User: The target is a DUF4361 domain-containing protein from Bacteroidales, possibly just one domain of it, and the binder is a 63-residue minibinder.

Target: MKTMIKKAGYFLAMFALAACEPFDFEQEMGQKVICIISDNDLVYTGMHDLNQSESTGYISINCGGSLQIDRDVDVTLEYAPEVLQSYNKIKYDIDQSKYAKELPSKYYSIAQMGVTLKVGSPDTYNVMPIQVKPEGLSPDSIYLIPLRIKSVSAYSVNPDKSQVLYQIQMKNLYARTDEATIYNAAGKLQKEGESERDAAASQTFHPLTKNSFRIFAGIKGYEKNEEVIKKNGIIVTVNEDNSLTMKPYNADFIEVASINEEQPNYYGNYELADVYGGKKRQRFNFKYKYRFKGESKWEIVDMRSLRSVTLDQIDE

Starting design: MSEELKRLIFEKHRLGQEYDEENERLARSGDSGERKRIIRKLHRLSEEIDRVSEQIKEARKRE

Predicted starting complex, target first:
């Protein structure tokens, strides 16, 4: 049974690739095979905009072959944590610090675990919605929802396309997780009791909420290491008037304060400036001080950070 | 359109192209010292673009 299904699936898949040509083969065209659509490594990535209170992702389920279905097909899915376990083993082996995590259930909901492919529909597919609330997830982690086809009411399942790892990516206006978000920072640093000094560095931003992101203090470069993140992380919130507020990512490790004597809650501002055409500069003017827990002297930071963007990149 | 406004528009375009070129150089640069010099140049270009942009606003008011 399983061997016949696999052979039929592979045979149908190879013929389906050739079916972009005008063929009339009864063997291939008479068999229907149910698949989940995915990218490489069974992963399918959904980008979730933190500006939306509830963000919908989709898993696509398709019936292959050249003929229309002749009956409704109920496709039932199930959670498949063993798919995630295999993925981690193959990809990261013994380096458990890099393992992808199963998305905790409080961050999403699936109203119905499956779809029905309807006879008479113009489409060979249907989509299963996943409601995602990504706020609160770590931007340093990979989160996956592991799913597989549990059963189909008609036809057969392609065994090579019966599983999916739905990956959560998130973004806001300032940062995104599907690629490193790099700002180019320049300005002044000054430890209390010492001379002011010039500084320039690349600065990585990580999205947290619709209007907040994390940076590392001063010119500290990002490291994907829990202890480094706890020590150096600062949460930046962009207010409605584009002023900034700042607080420690983890207050057990770092203190952050304003340097503005007249406005003790002012940490700088955000602005979007033109270049030419559809190109813009995202610009942060950071004005703050920080110190690590146990240290007495503050490091004063007066730095500007720039990122080149297009209107399309911002509006996505 | 006045010759002043044409010159300012051209200058803003030229500065923008130089800004793009420096960003491309930065993306290819691995040397710490070179990266810092490029970042500082990007900030100077950013300031020049701001000044020209303001001059364009003022020139358009006189049109």
């Amino acid at each position: 049974m399983k061997t016949m299904i696999k052979k039929a699936g592979y045979f149908l898949a190879m013929f389906a690739l050739a079916a972009c040509e005008p063929f009339d083969f009864e063997q291939e065209m008479g068999q229907k095979v149910i698949c989940i659509i995915s990218d490489n490594d069974l992963v399918y990535t959904g980008m979730h905009d933190l500006n939306q209170s509830e963000s919908t992702g989709y898993i696509s389920i398709n019936c292959g072959g050249s003929l229309q279905i002749d009956r409704d097909v109920d496709v039932t899915l199930e959670y498949a944590p063993e798919v995630l376990q295999s993925y981690n083993k193959i990809k990261y082996d013994i380096d458990q610090s890099k393992y992808a995590k199963e998305l905790p259930s409080k961050y999403y909901s699936i109203a119905q675990m499956g779809v029905t492919l309807k006879v008479g529909s113009p489409d060979t597919y249907n989509v299963m919605p996943i409601q995602v609330k990504p706020e609160g997830l770590s931007p340093d982690s990979i989160y996956l929802i592991p799913l597989r086809i549990k059963s189909v009411s008609a036809y057969s399942v392609n065994p090579d396309k019966s599983q999916v790892l739905y990956q959560i990516q998130m973004k806001n206006l300032y940062a995104r997780t599907d690629e490193a978000t790099i700002y180019n920072a320049a300005g002044k640093l000054q430890k209390e009791g010492e001379s002011e000094r010039d500084a320039a560095a690349s600065q990585t931003f990580h999205p947290l909420t619709k209007n907040s992101f994390r940076i590392f203090a001063g010119i500290k470069g990002y490291e994907k290491n829990e202890e480094v993140i706890k020590k150096n992380g600062i949460i930046v919130t962009v207010n409605e008037d584009n002023s900034l507020t700042m607080k420690p990512y983890n207050a057990d490790f770092i203190e952050v304060a304003s340097i503005n004597e007249e406005q003790p809650n002012y940490y700088g501002n955000y602005e979007l400036a033109d270049v030419y055409g559809g190109k813009k500069r995202q610009r942060f003017n950071f004005k703050y001080k920080y110190r690590f827990k146990g240290e007495s002297k503050w490091e004063i930071v007066d730095m500007r950070s720039l990122r080149s963007v297009t209107l399309d990149q911002i509006d996505e | 359109m006045s010759e002043e406004l044409k010159r300012l528009i051209f200058e803003k375009h030229r500065l923008g192209q130089e800004y793009d070129e420096e960003n491309e150089r930065l993306a290819r640069s691995g040397d710490s010292g070179e990266r810092k010099r490029i970042i500082r140049k990007l900030h100077r270009l950013s300031e020049e673009i701001d000044r020209v942009s303001e001059q364009i606003k003022e020139a358009r008011k006189r049109e």

What is the site like?

Model: It lies on the target's strands. Ala186 and Ala199 to Ala201 form a patch of small side chains near Asn184, while Lys279, Arg281, Arg283 and Arg304 supply positive charge. The binder meets this surface with two helices. All structures and binding effects here come from computation, not measurement.

User: What happens in the first candidate, R40A?

Model: It is a poorer predicted binder. Arg40, on the binder's second helix, rests against the target's Ala200, and with alanine there the binder has no reliable placement. A methyl group may be too small to cover this patch. The starting sequence remains the working design.

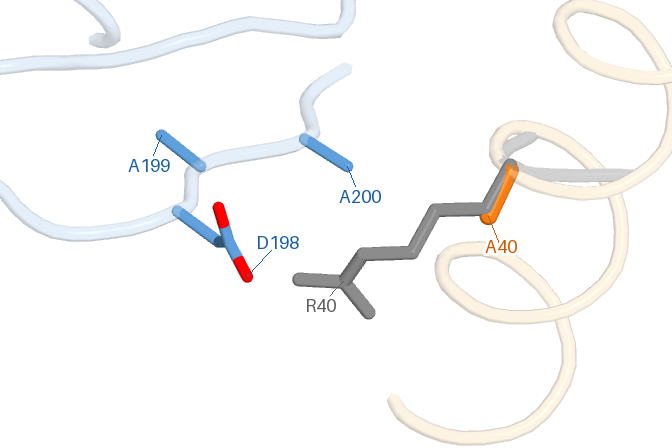
R40A near the target's Asp198, Ala199 and Ala200, with the old side chain gray, the new one orange and target residues blue. Throughout, dashed lines are the polar contacts of just the one model drawn; the text follows the consensus of the predictions, so the two can differ.

User: And H13K, on the first helix?

Model: The modelled interface improves greatly. His13 packs against the target's Tyr276, whereas lysine only grazes it, so the contacts do not explain the gain. Lys13 joins the working design.

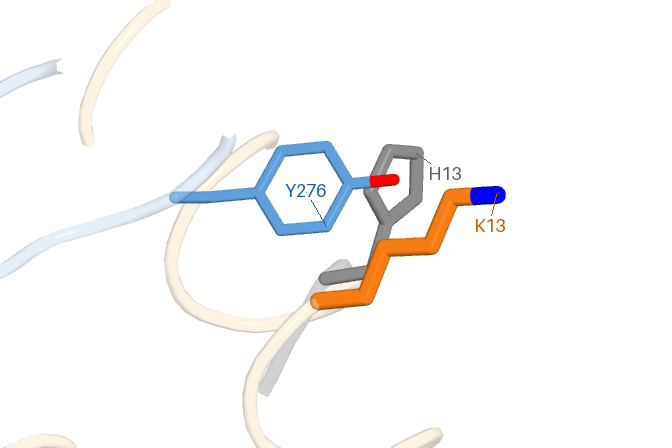
H13K beside the target's Tyr276.

User: What does K13A do?

Model: It is expected to reduce affinity sharply. The light touch on the target's Tyr276 goes, and alanine makes no lasting contact. Lysine's reach or charge may matter more than that touch suggests, and it stays.

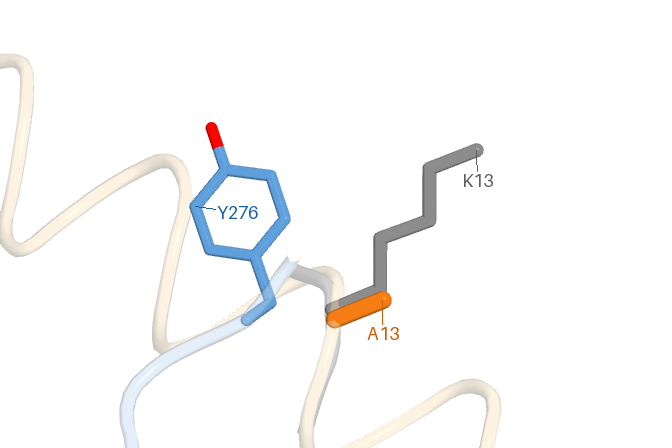
K13A with the target's Tyr276.

User: How about H43K, on the second helix?

Model: This change is predicted to impair binding severely. His43 hydrogen-bonds to the backbone of the target's Asn184 and packs against Ala186, Arg304 and Leu306. With lysine, the binder's placement becomes uncertain. A flexible, positive chain probably substitutes badly for a compact ring next to an arginine, so His43 is retained.

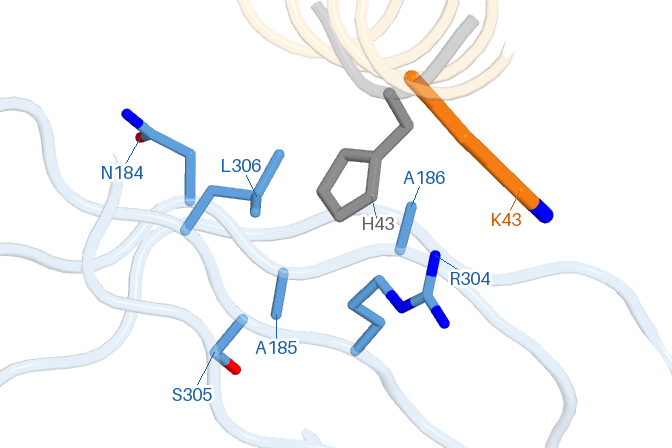
H43K laid onto the earlier design's pose, near the target's Asn184, Ala186, Arg304 and Leu306.

User: How does Y19W fare?

Model: The modelled interface deteriorates markedly. Tyr19, on the first helix, lies against the target's Val275 and Arg281, while tryptophan sits on Leu306 and Ser308 instead. The binder's His43 gains a hydrogen bond to the Ala186 backbone, but Asn23 loses its bond to Ser308, Ser46 its bond to Arg283, and Ile49 its packing on Arg281. The larger ring seems to unsettle both helices. Tyr19 stays.

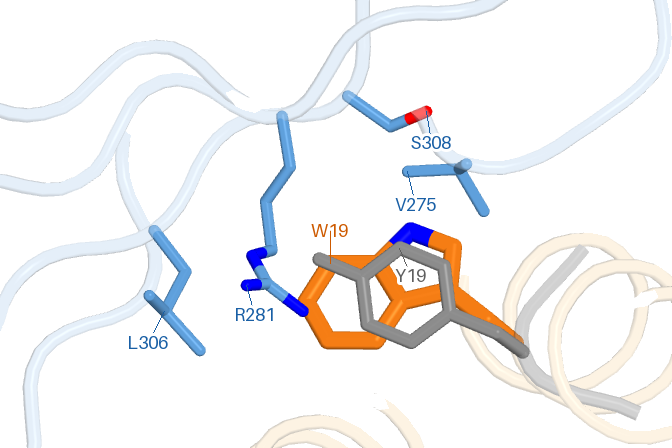
Y19W among the target's Val275, Arg281, Leu306 and Ser308.

User: What about R40Y?

Model: That gives a better predicted binder. Where arginine rests on the target's Ala200 alone, tyrosine covers Ala186, Ala199 and Ala200 and hydrogen-bonds to the Ala199 backbone. The binder's Ile49 also picks up Val275. A broad ring plausibly suits alanines, which leave a shallow, nonpolar surface and accessible backbone. The working design now carries Lys13 and Tyr40.

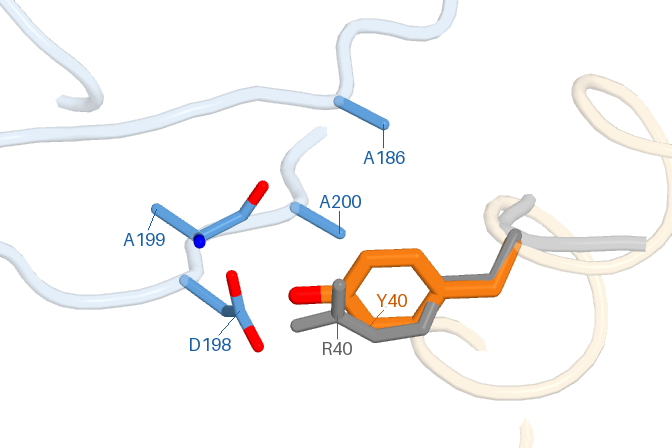
R40Y by the target's Ala186, Ala199 and Ala200.

User: What is the effect of N23Y?

Model: Affinity is expected to fall steeply. Asn23, on the first helix, hydrogen-bonds to the target's Ser308. Tyrosine packs on Arg307 and Ser308 and bonds to the latter's backbone, but the binder's Ile49 comes away from Val275 and Arg281. Fitting the ring may displace the second helix, and Asn23 is kept.

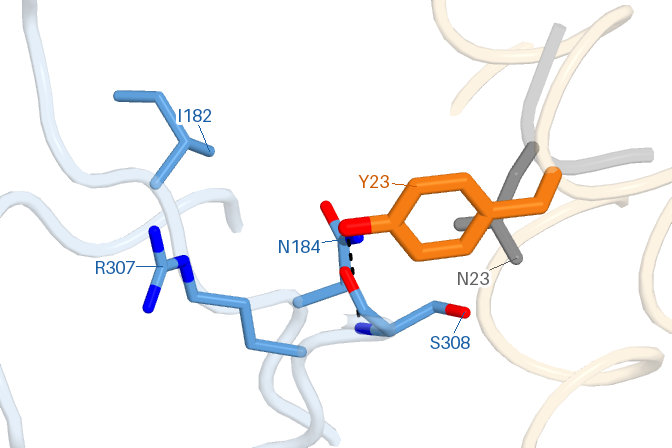
N23Y near the target's Arg307 and Ser308.

User: And Y40N?

Model: It is a much poorer predicted binder. Asparagine only brushes the target's Ala186 and Ala200, giving up tyrosine's packing and its bond to Ala199. The binder's Glu47 gains a salt bridge with Arg304, while Ile49 leaves Val275. A short, polar group appears ill suited to the alanine patch, so Tyr40 remains.

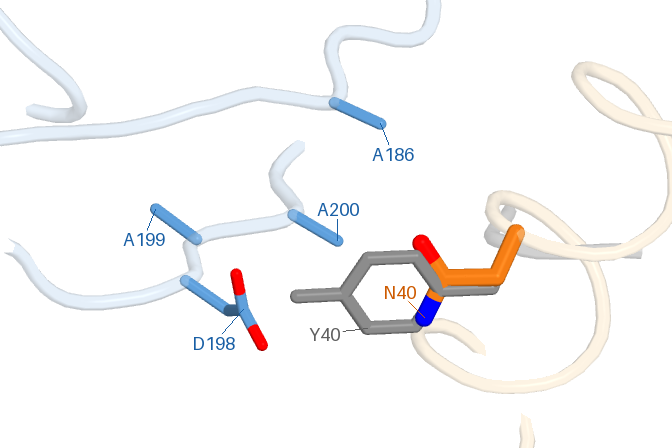
Y40N with the target's Ala186, Ala199 and Ala200.

User: What comes of K36Y?

Model: Predicted binding is about the same. Lys36, a turn from Tyr40 on the second helix, packs on the target's Ala200, and tyrosine adds Ala199. The extra contact brings no clear benefit, perhaps because Tyr40 already covers that residue. The working design keeps Lys36.

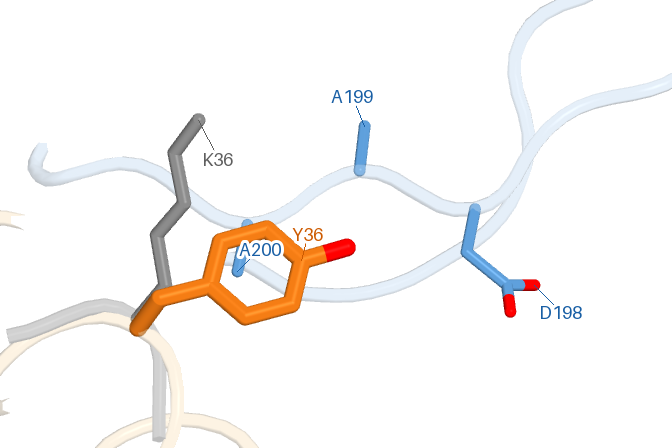
K36Y beside the target's Ala199 and Ala200.

User: How does Y40H compare?

Model: It is predicted to impair binding. Histidine holds on to the target's Ala200 but loses Ala186 and Ala199, including the backbone hydrogen bond. Its smaller, more polar ring is probably a weaker match for this surface, and the change is dropped.

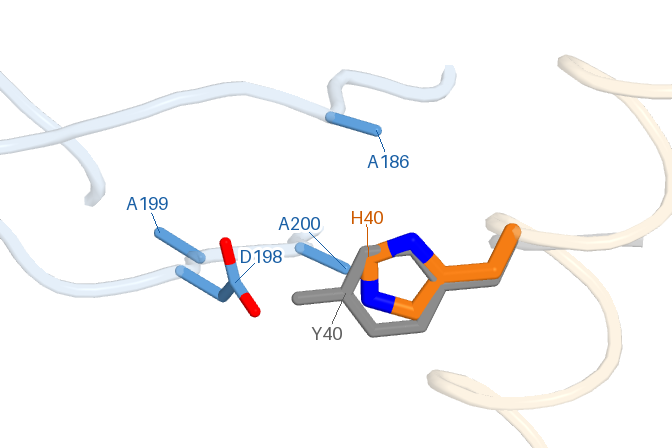
Y40H near the target's Ala186, Ala199 and Ala200.

User: What happens with D50Y?

Model: The modelled interface deteriorates substantially. Asp50, on the second helix, forms salt bridges with the target's Arg281 and Arg283, whereas tyrosine scarcely reaches Arg281. The binder's Glu47 takes up Arg283, but Tyr19 loses its packing on Val275 and Arg281, as does Asp20 on Lys279. Negative charge here likely anchors the binder to the arginines. Asp50 stays.

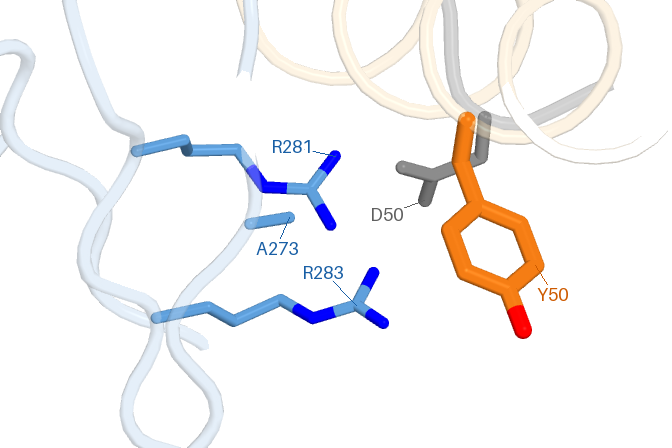
D50Y by the target's Arg281 and Arg283.

User: And S46D?

Model: Expected affinity is essentially unchanged. Ser46, on the second helix, hydrogen-bonds to the target's Arg281 through both side chain and backbone. Aspartate keeps the backbone bond, packs on Arg281 and Leu306, and forms salt bridges with Arg281, Arg283 and Arg304. However, the binder's Tyr19 and Ile49 both lose Val275. That loss, or the cost of stripping water from charged groups, may cancel the gain. Ser46 is retained.

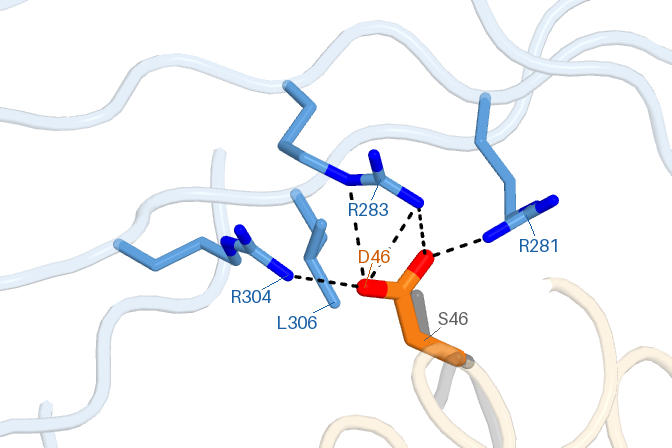
S46D among the target's Arg281, Arg283, Arg304 and Leu306.

User: What does Y40I do?

Model: The candidate is about as good a predicted binder as the working design. Isoleucine makes only glancing contact with the target's Ala200, so the contacts do not explain why it holds up. Tyrosine's hydrogen bond seems dispensable, and nonpolar bulk may be what the two residues share. Tyr40 stays.

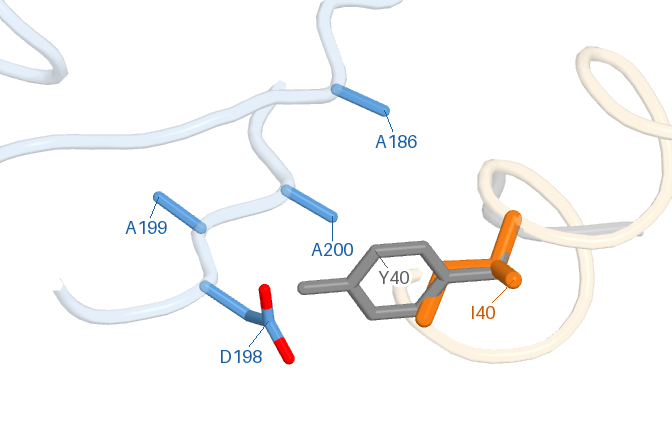
Y40I with the target's Ala186, Ala199 and Ala200.

User: How about I49V?

Model: The modelled interface neither improves nor deteriorates appreciably. Ile49, on the second helix, packs against the target's Val275 and Arg281, which the shorter valine just skims. The binder's Lys12 gains contact with Val275 and Leu42 with Asn184, while Tyr19 leaves Val275, Asp20 stops packing on Lys279, and Asn23 loses its bond to Ser308. These shifts may balance out, and Ile49 is kept.

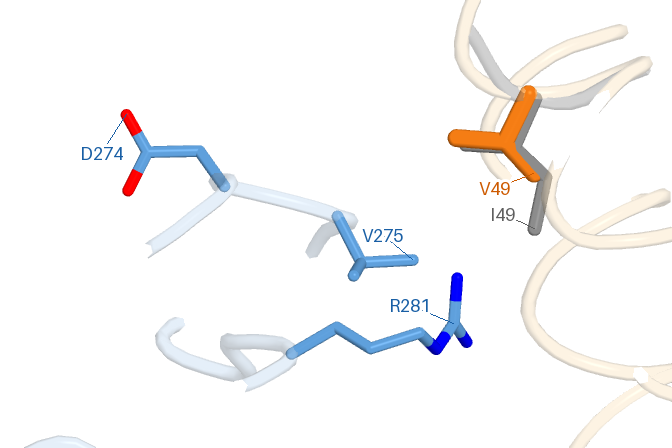
I49V near the target's Val275 and Arg281.

User: Which design is best overall?

Model: The one carrying H13K and R40Y. It is a far better predicted binder than the start, with a confidently modelled interface.

Final design: MSEELKRLIFEKKRLGQEYDEENERLARSGDSGERKRIIYKLHRLSEEIDRVSEQIKEARKRE

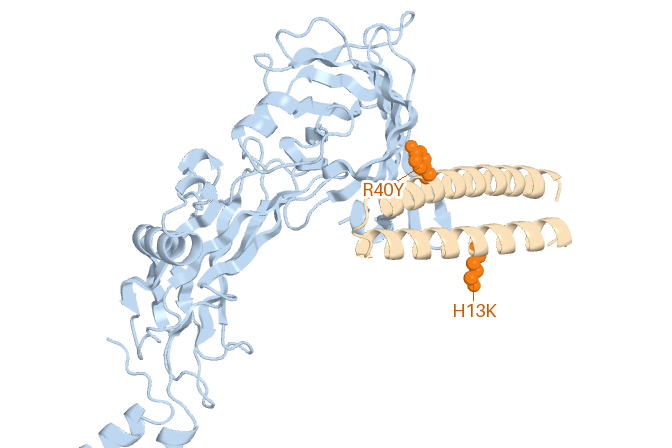
The whole final complex, with the target pale blue, the binder pale orange and the side chains that differ from the start as orange spheres.

User: So what does this target want from a binder?

Model: On the second helix, the predictions favor a sizeable, largely nonpolar residue at position 40 by the target's alanine patch, with tyrosine and isoleucine comparable. They also favor His43 against the target's Asn184 backbone and Leu306, and an acidic Asp50 facing Arg281 and Arg283. On the first helix, they prefer Lys13 near Tyr276, Tyr19 against Val275 and Arg281, and a small, polar Asn23 at Ser308. The binder's Asp20, Arg35 and Ile39 also contact the target, but no candidate tests them.

Positions 36, 46 and 49 tolerate the substitutions tried, though added contacts alone do not ensure stronger predicted binding. The predictions argue against larger rings at 19 and 23, alanine at 13, lysine at 43, small or polar side chains at 40, and trading the charge at 50 for an aromatic ring.